Client: The target is an IrrE N-terminal-like domain-containing protein. Its site is a mostly helical surface that mixes hydrophobic and charged side chains.

The target sequence is MVKTVNILGTEYRIEVHKRSEDECMRKNGADGYCSDDGKLIVIADTSEKESFPDMTDIEQSAYRKRLLRHEITHAFLDESGLQHCSSVPMGAWARHEEMVDWIAIQFPKIMKAFQEVGAL

The starting minibinder is SWIEGLNEAQTLAEIARASSRLIRLFFALVYDTTGEQARLIAEIEQTRQLIADLRDHYQREFENQ

Backbone model:
């Protein structure tokens, strides 16, 4: 089932792909990605036994929700023009003041996006 | 409120502490798989409000004089 989510006024498509069949995930060793050019979020199907052996139903659901939150957060950073700032998660306090302001301002919108896709 | 008694240096220190906490809480929420999202959201909201209150105290008492 394809869903969409509103990221600061831009609609992103959300797709679920088998990790074993998605070239981007296989080559990068990743379980999801966000394409700002394509306005697309892709997450791995956590029920695929080949890729995620020994996960319970609860673990599959929890990890799917984490993947959604992770990729939606990247989409918010992309739409805010802050993608490269998120690649430096630790640093001097001066660099973190902009991250704090961003979190404080965007948090309600990020939560609304998480709610829309059932990622909470 | 305890905020009203803070001097300039104390206010800046509390802002720095709350700021670090906000970053840690936000990423704890993003990566959580243990069902703690509601608690983390509440702590984030409290911390956002604390930062706002501390910054308002700083602006009122130390920047506009």
């Amino acid at each position: 089932m394809v869903k969409t989510v509103n990221i600061l006024g831009t609609e992103y498509r959300i797709e679920v792909h088998k990790r074993s069949e998605d070239e981007c995930m296989r080559k990068n060793g990743a379980d999801g990605y966000c394409s700002d050019d394509g306005k697309l979020i892709v997450i791995a199907d956590t029920s695929e036994k080949e890729s995620f052996p020994d996960m319970t139903d609860i673990e599959q659901s929890a990890y799917r929700k984490r993947l959604l939150r992770h990729e939606i957060t990247h989409a918010f950073l992309d739409e805010s023009g802050l993608q490269h700032c998120s690649s430096v998660p630790m640093g001097a306090w001066a660099r973190h003041e902009e991250m704090v302001d961003w979190i404080a301002i965007q948090f309600p919108k990020i939560m609304k996006a998480f709610q829309e896709v059932g990622a909470l | 409120s305890w905020i009203e008694g803070l001097n300039e240096a104390q206010t800046l220190a509390e802002i720095a502490r709350a700021s670090s906490r906000l970053i840690r809480l936000f990423f704890a929420l993003v990566y959580d798989t243990t069902g703690e999202q509601a608690r983390l959201i509440a702590e984030i909201e409290q911390t956002r409000q604390l930062i706002a209150d501390l910054r308002d105290h700083y602006q009122r008492e130390f920047e506009n004089q």

How should I read the comparisons?

Consultant: Structures and outcomes alike are computed, with no experiment behind them. Each candidate is made from and compared with the reference, the best design so far. Changed residues always belong to the binder, and the partners they touch to the target.

Client: The first candidate changes Ser19 to Asp, Val30 to Leu, Tyr31 to Gln and Glu45 to Val. In helix 1, Ser19 touches target Val100, Val30 meets Arg69 and His70, and Tyr31 meets Arg66 and His70. In helix 2, Glu45 rests against Phe107. Does affinity improve?

Consultant: No, predicted affinity drops sharply, and no reliable pose emerges. A charge beside hydrophobic Val100 may be costly, but the four changes cannot be separated.

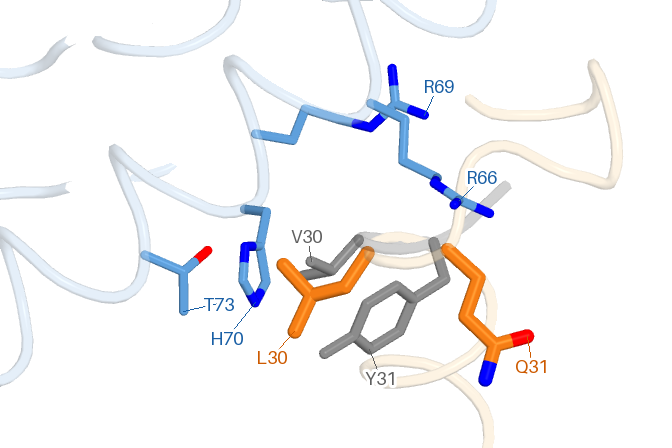
Val30 to Leu and Tyr31 to Gln, overlaid on the reference pose near target Arg66, Arg69 and His70, with old side chains gray, new ones orange and target residues blue. Throughout, dashed lines are the polar contacts of just the one model drawn; the text counts only contacts that most of the models share.

Client: Take Ser19 to Asn, Ile23 to Ser, Tyr31 to Phe and Glu45 to Ala. Ser19 and Ile23 touch Val100, Tyr31 hydrogen-bonds to His70, and Glu45 touches Phe107. Does this outperform the reference?

Consultant: It is predicted to underperform badly, with its placement uncertain. Phenylalanine lacks tyrosine's hydrogen-bonding hydroxyl and serine offers little hydrophobic surface; either could matter.

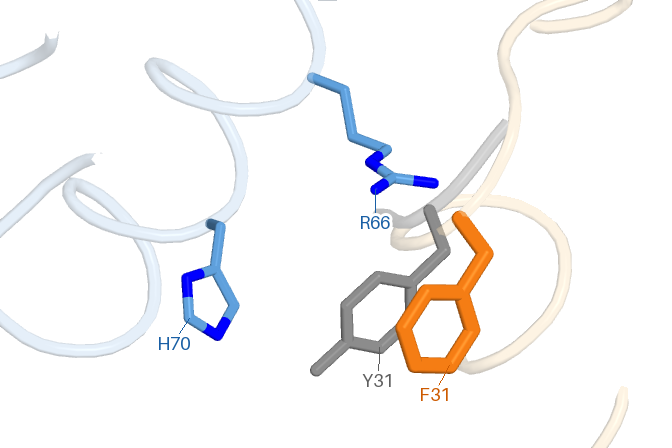
Tyr31 to Phe, overlaid on the reference pose beside target Arg66 and His70.

Client: Phe26 sits among Thr73, Trp102, Ile103, Phe107 and Ile110, while Asp32, in the binder's loop, has a backbone hydrogen bond with Arg69. Would Phe26 to Tyr with Asp32 to Asn leave binding unaffected?

Consultant: No, predicted binding falls steeply, leaving no dependable pose. Burying a hydroxyl in that largely hydrophobic pocket may be unfavorable, as may losing a negative charge near Arg69.

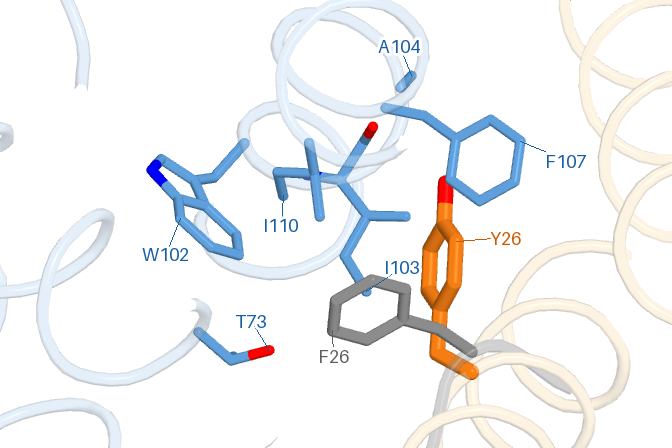
Phe26 to Tyr, overlaid on the reference pose among target Trp102, Ile103 and Phe107.

Client: Tell me whether Thr33 to Gln, Ile41 to Met and Arg55 to Asn affect binding. Thr33 in the loop touches Ala62 and Arg66. In helix 2, Ile41 contacts Phe107, Met111 and Leu120, and Arg55 forms a salt bridge with Asp101.

Consultant: They seem to: modelled binding weakens greatly, and the pose is unresolved. Asparagine cannot keep that salt bridge, which is one plausible cause.

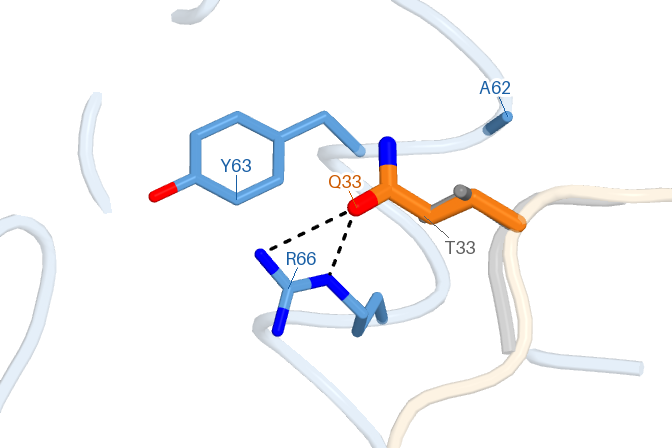
Thr33 to Gln beside target Ala62, Tyr63 and Arg66.

Client: Tag Tyr31 to Glu with Gln37 to Tyr as better, worse or tie. Tyr31 contacts Arg66 and His70; Gln37, in helix 2, lies against Arg69 and Leu120.

Consultant: Better, by prediction, so this becomes the reference. Glu31 keeps a hydrogen bond to His70 and adds a salt bridge and a backbone hydrogen bond with Arg66. Tyr37 retains the packing and hydrogen-bonds to Arg69. Nearby, binder Val30 gains packing against Arg69, while Thr33 loses Ala62. Better pairing with the target's arginines probably helps, through either change or both.

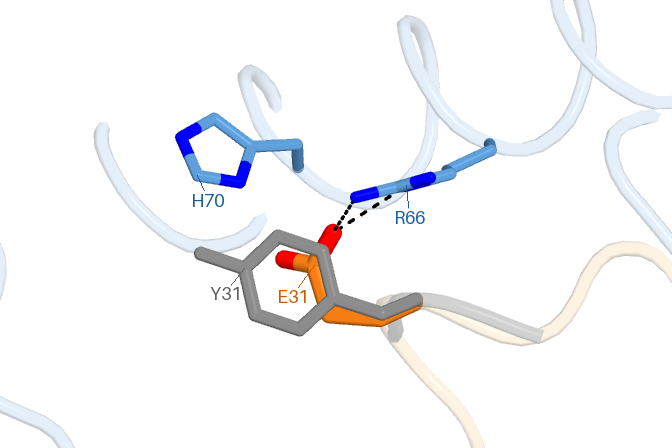
Tyr31 to Glu beside target Arg66 and His70.

Client: Ile23 now touches Met99 and Val100, and Val30 touches Arg69 and His70. Could you tell me whether Ile23 to Arg with Val30 to Thr improves affinity?

Consultant: No, expected affinity drops heavily, with no trustworthy placement. Both changes put polar groups where nonpolar ones pack, and arginine seems ill-suited to that hydrophobic patch.

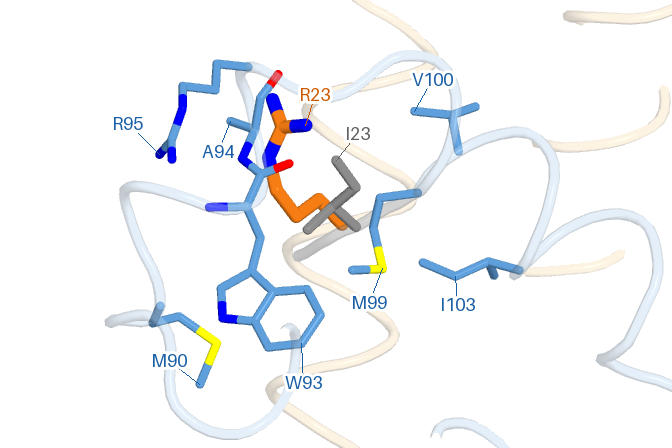
Ile23 to Arg, overlaid on the reference pose near target Met99, Val100 and Ile103.

Client: Glu31 pairs with Arg66 and His70, and Tyr37 contacts Arg69 and Leu120. Is it correct that Glu31 to Tyr with Tyr37 to Leu beats the reference?

Consultant: No, it fares far worse in prediction and has no clear pose. Losing the side-chain bonds to both arginines may explain it. The starting design does find a pose with Tyr31, so Leu37 probably contributes.

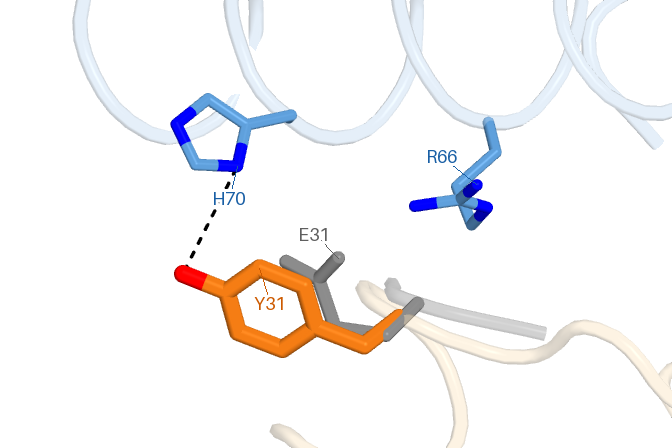
Glu31 to Tyr beside target Arg66 and His70.

Client: Leu22 in helix 1 leans on Ile103, and Asp32 has its backbone bond with Arg69. Is binding unaffected by Leu22 to His with Asp32 to His?

Consultant: No, computed binding drops a long way, and the arrangement is uncertain. A polar ring may replace leucine poorly against Ile103, and the loop also loses an acid.

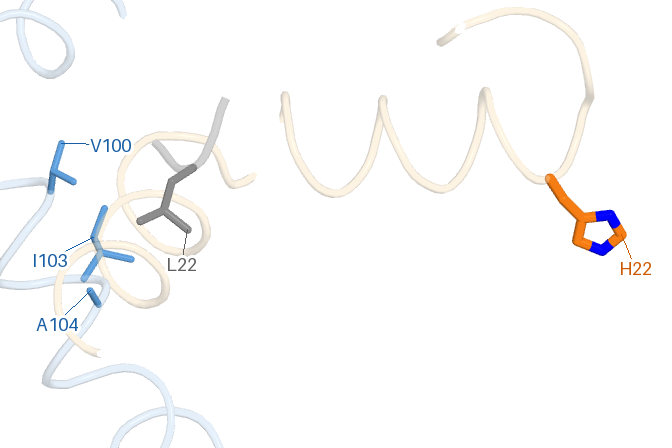
Leu22 to His, overlaid on the reference pose near target Val100, Ile103 and Ala104.

Client: Consider Leu22 to Gln, Leu29 to Asp, Glu31 to Ala and Ile44 to Leu. Leu22 touches Ile103, Leu29 lies against Phe107 and Met111, Glu31 pairs with Arg66, and Ile44 touches Phe107. Do they affect binding?

Consultant: Apparently so: predicted binding is much weaker, without a credible pose. Placing an acid against hydrophobic residues while removing a salt bridge probably compounds the damage.

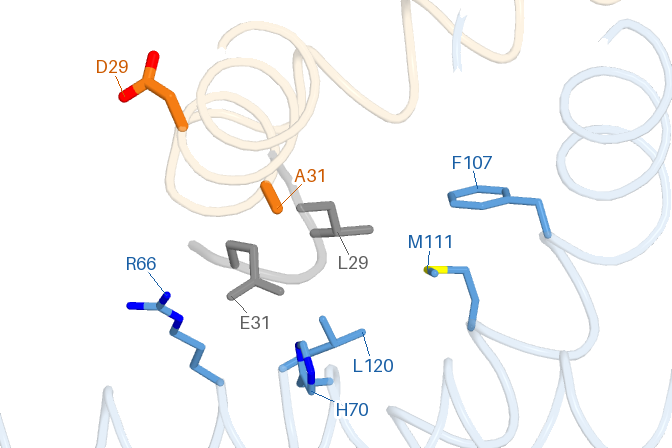
Leu29 to Asp and Glu31 to Ala, overlaid on the reference pose near target Arg66, His70, Phe107 and Met111.

Client: Better, worse or tie for Ile23 to Arg, Ile44 to Val, Glu45 to Asn and Arg48 to Tyr? Ile23 touches Met99 and Val100, and the others touch Phe107. Arg48 also contacts Pro108 and hydrogen-bonds to Ala104's backbone.

Consultant: Worse, by a wide predicted margin, with no settled pose. Arg23 again accompanies a loss, which is suggestive, but it is not isolated.

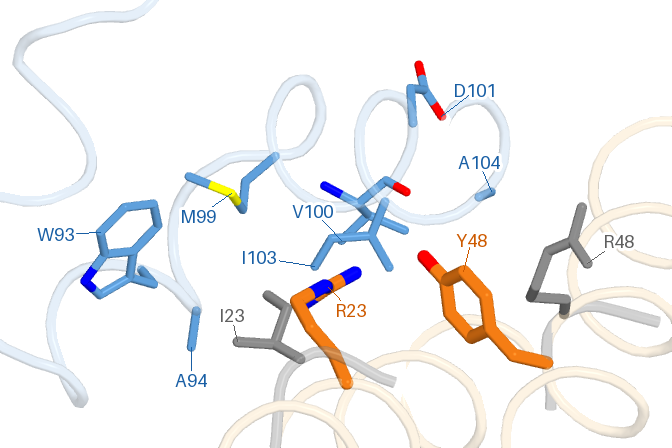
Arg48 to Tyr and Ile23 to Arg, overlaid on the reference pose near target Met99, Val100 and Ala104.

Client: Does Phe26 to Trp with Asp32 to Gly improve affinity? Phe26 occupies the pocket by Trp102 and Phe107, and Asp32 bonds with Arg69.

Consultant: No, predicted affinity plunges, and the binder cannot be placed reliably. Tryptophan may be too large for the pocket, or glycine may loosen the loop.

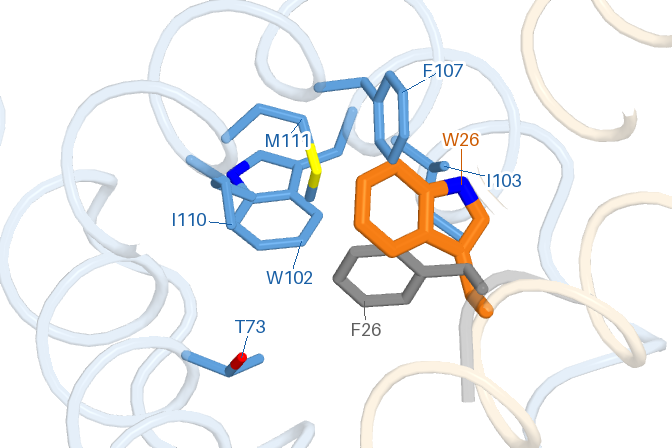
Phe26 to Trp, overlaid on the reference pose among target Thr73, Trp102 and Phe107.

Client: Thr33 touches Arg66, Tyr37 contacts Arg69 and Leu120, and Arg48 meets Ala104, Phe107 and Pro108. Would Thr33 to Glu, Tyr37 to Val and Arg48 to Ile outperform the reference?

Consultant: Yes, they are predicted to, and all three carry forward. Glu33 adds a salt bridge to Arg66. Val37 keeps only Leu120, and Ile48 lies against Ala104 and Phe107 without the old hydrogen bond. Target Val100 gains binder Leu22 and loses Ser19, and binder Val30 stops packing against Arg69. The new charge pair and a nonpolar residue by Phe107 may outweigh the lost bonds.

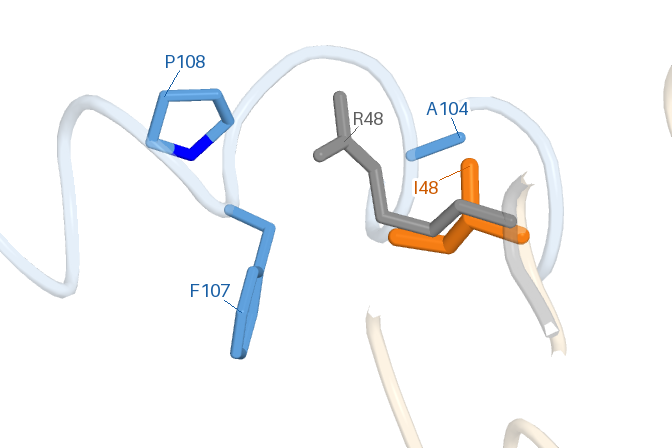
Arg48 to Ile beside target Ala104, Phe107 and Pro108.

Client: Ala38 and Ala52, in helix 2, make no lasting target contact. Is it true that Ala38 to Pro with Ala52 to Arg leaves binding unaffected?

Consultant: Yes, predicted binding is essentially unaffected, and the reference stays. Pro38 remains off the interface and Arg52 only grazes Ala104, which may be why they matter little.

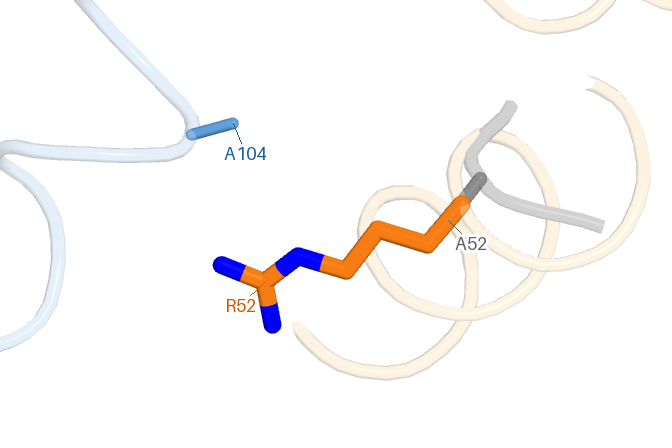
Ala52 to Arg near target Ala104.

Client: Tell me whether Ala18 to Leu, Leu29 to Met, Thr34 to Ala and Ala52 to Arg affect binding. Only Leu29 has consistent contacts: Phe107, Met111 and a backbone bond with Arg69.

Consultant: They seem to: modelled binding improves, making this the reference. Met29 keeps Arg69 and Met111 and trades Phe107 for Phe114. Leu18 and Ala34 make no regular contact, and Arg52 brushes Ala104. Binder Val30 and Glu31 gain packing against Arg69 and His70 respectively, while contacts with target Met90 and Leu120 lapse. Methionine's longer reach is a plausible explanation, though no change is isolated.

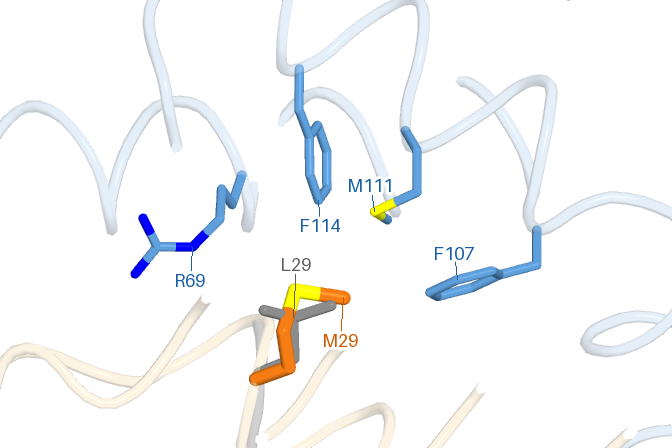
Leu29 to Met among target Arg69, Phe107, Met111 and Phe114.

Client: How would you tag Phe26 to Met, Glu31 to Met, Ile48 to Gln and Ile51 to Phe? Phe26 fills its pocket, Glu31 pairs with Arg66 and His70, Ile48 meets Ala104 and Phe107, and Ile51 skims Val100.

Consultant: Much worse in prediction, with no convincing pose. Giving up both the pocket's aromatic ring and a salt bridge is a likely cause.

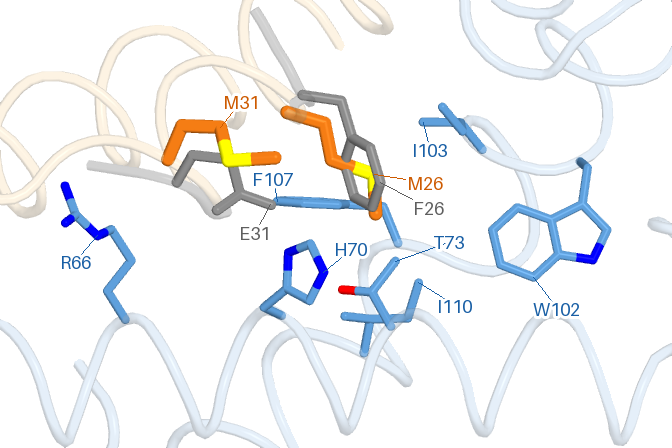
Phe26 to Met and Glu31 to Met near target Arg66, His70, Trp102 and Phe107.

Client: Asp32 bonds with Arg69, and Ile44 touches Phe107. Does affinity improve with Asp32 to Tyr and Ile44 to Phe?

Consultant: No, computed affinity drops sharply, and the placement is doubtful. The larger rings may crowd the interface, but there are no contacts to confirm that.

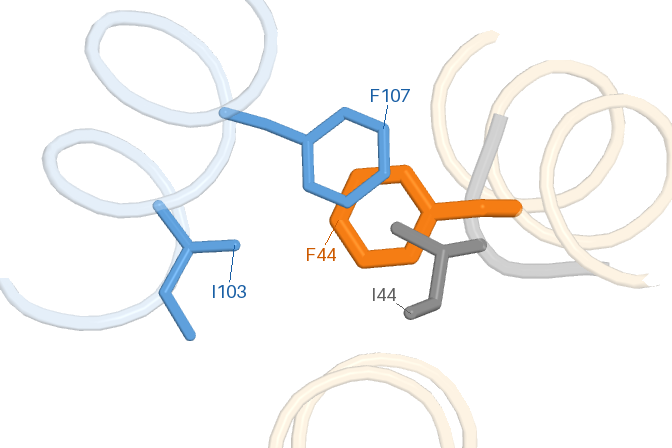
Ile44 to Phe near target Ile103 and Phe107.

Client: Leu22 touches Val100 and Ile103, Glu31 pairs with Arg66 and His70, and Ile41 meets Phe107 and Met111. Do Leu22 to Val, Glu31 to Tyr and Ile41 to Glu outperform the reference?

Consultant: No, they are predicted to underperform greatly. Val22 loses Ile103, Tyr31 keeps the His70 bond but lacks the salt bridge, and Glu41 puts a charge against Phe107 and Met111. Each could hurt, despite added packing elsewhere, such as binder Met29 against Phe107.

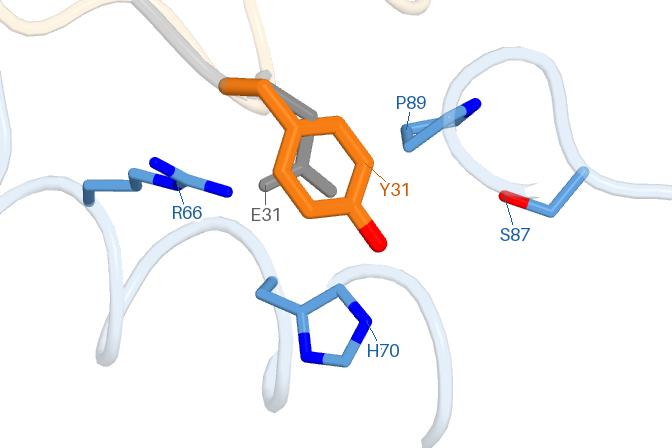
Glu31 to Tyr near target Arg66, His70, Ser87 and Pro89.

Client: Would Leu22 to Ile, Glu31 to Tyr, Ile48 to Gln and Arg55 to Glu leave binding unaffected? Leu22 touches Val100 and Ile103, Ile48 meets Ala104 and Phe107, and Glu31 and Arg55 bridge to Arg66 and Asp101 respectively.

Consultant: No, predicted binding falls steeply. Ile22 keeps only Ile103, Tyr31 still meets Arg66 and His70, Gln48 hardly reaches the target, and Glu55 has no stable partner. Losing both salt bridges along with some packing probably accounts for it.

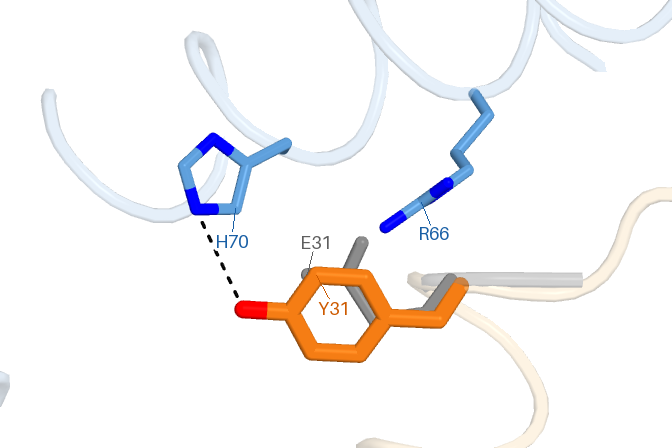
Glu31 to Tyr beside target Arg66 and His70.

Client: Which design is best overall?

Consultant: The one carrying Leu18, Met29, Glu31, Glu33, Ala34, Val37, Ile48 and Arg52. It is predicted to bind far better than the start, with a confidently modelled interface.

Its sequence is SWIEGLNEAQTLAEIARLSSRLIRLFFAMVEDEAGEVARLIAEIEQTIQLIRDLRDHYQREFENQ

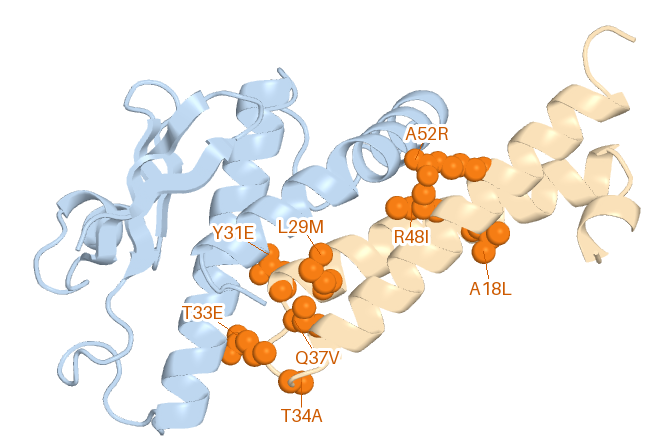
The final complex, with the target pale blue, the binder pale orange and side chains that differ from the start as orange spheres.

Client: What does this target want from a binder?

Consultant: The predictions favor a hydrophobic center with complementary charges at its edges. Binder Phe26 fills the pocket by target Trp102, Ile103 and Phe107. Leu22 and Ile23 cover the patch around target Val100, Met29 reaches Met111 and Phe114, and Ile41, Ile44 and Ile48 surround Phe107.

At the edges, they favor glutamates at binder positions 31 and 33 facing Arg66, and arginine at 55 facing Asp101. Binder residues 29, 30 and 32 hold Arg69 through backbone hydrogen bonds, and every candidate replacing Val30 or Asp32 fares worse.

They disfavor polar or charged replacements in the hydrophobic center, tyrosine, tryptophan or methionine at binder position 26, and loss of the salt bridges. Since the changes always come in groups, this overall pattern is better supported than any single substitution.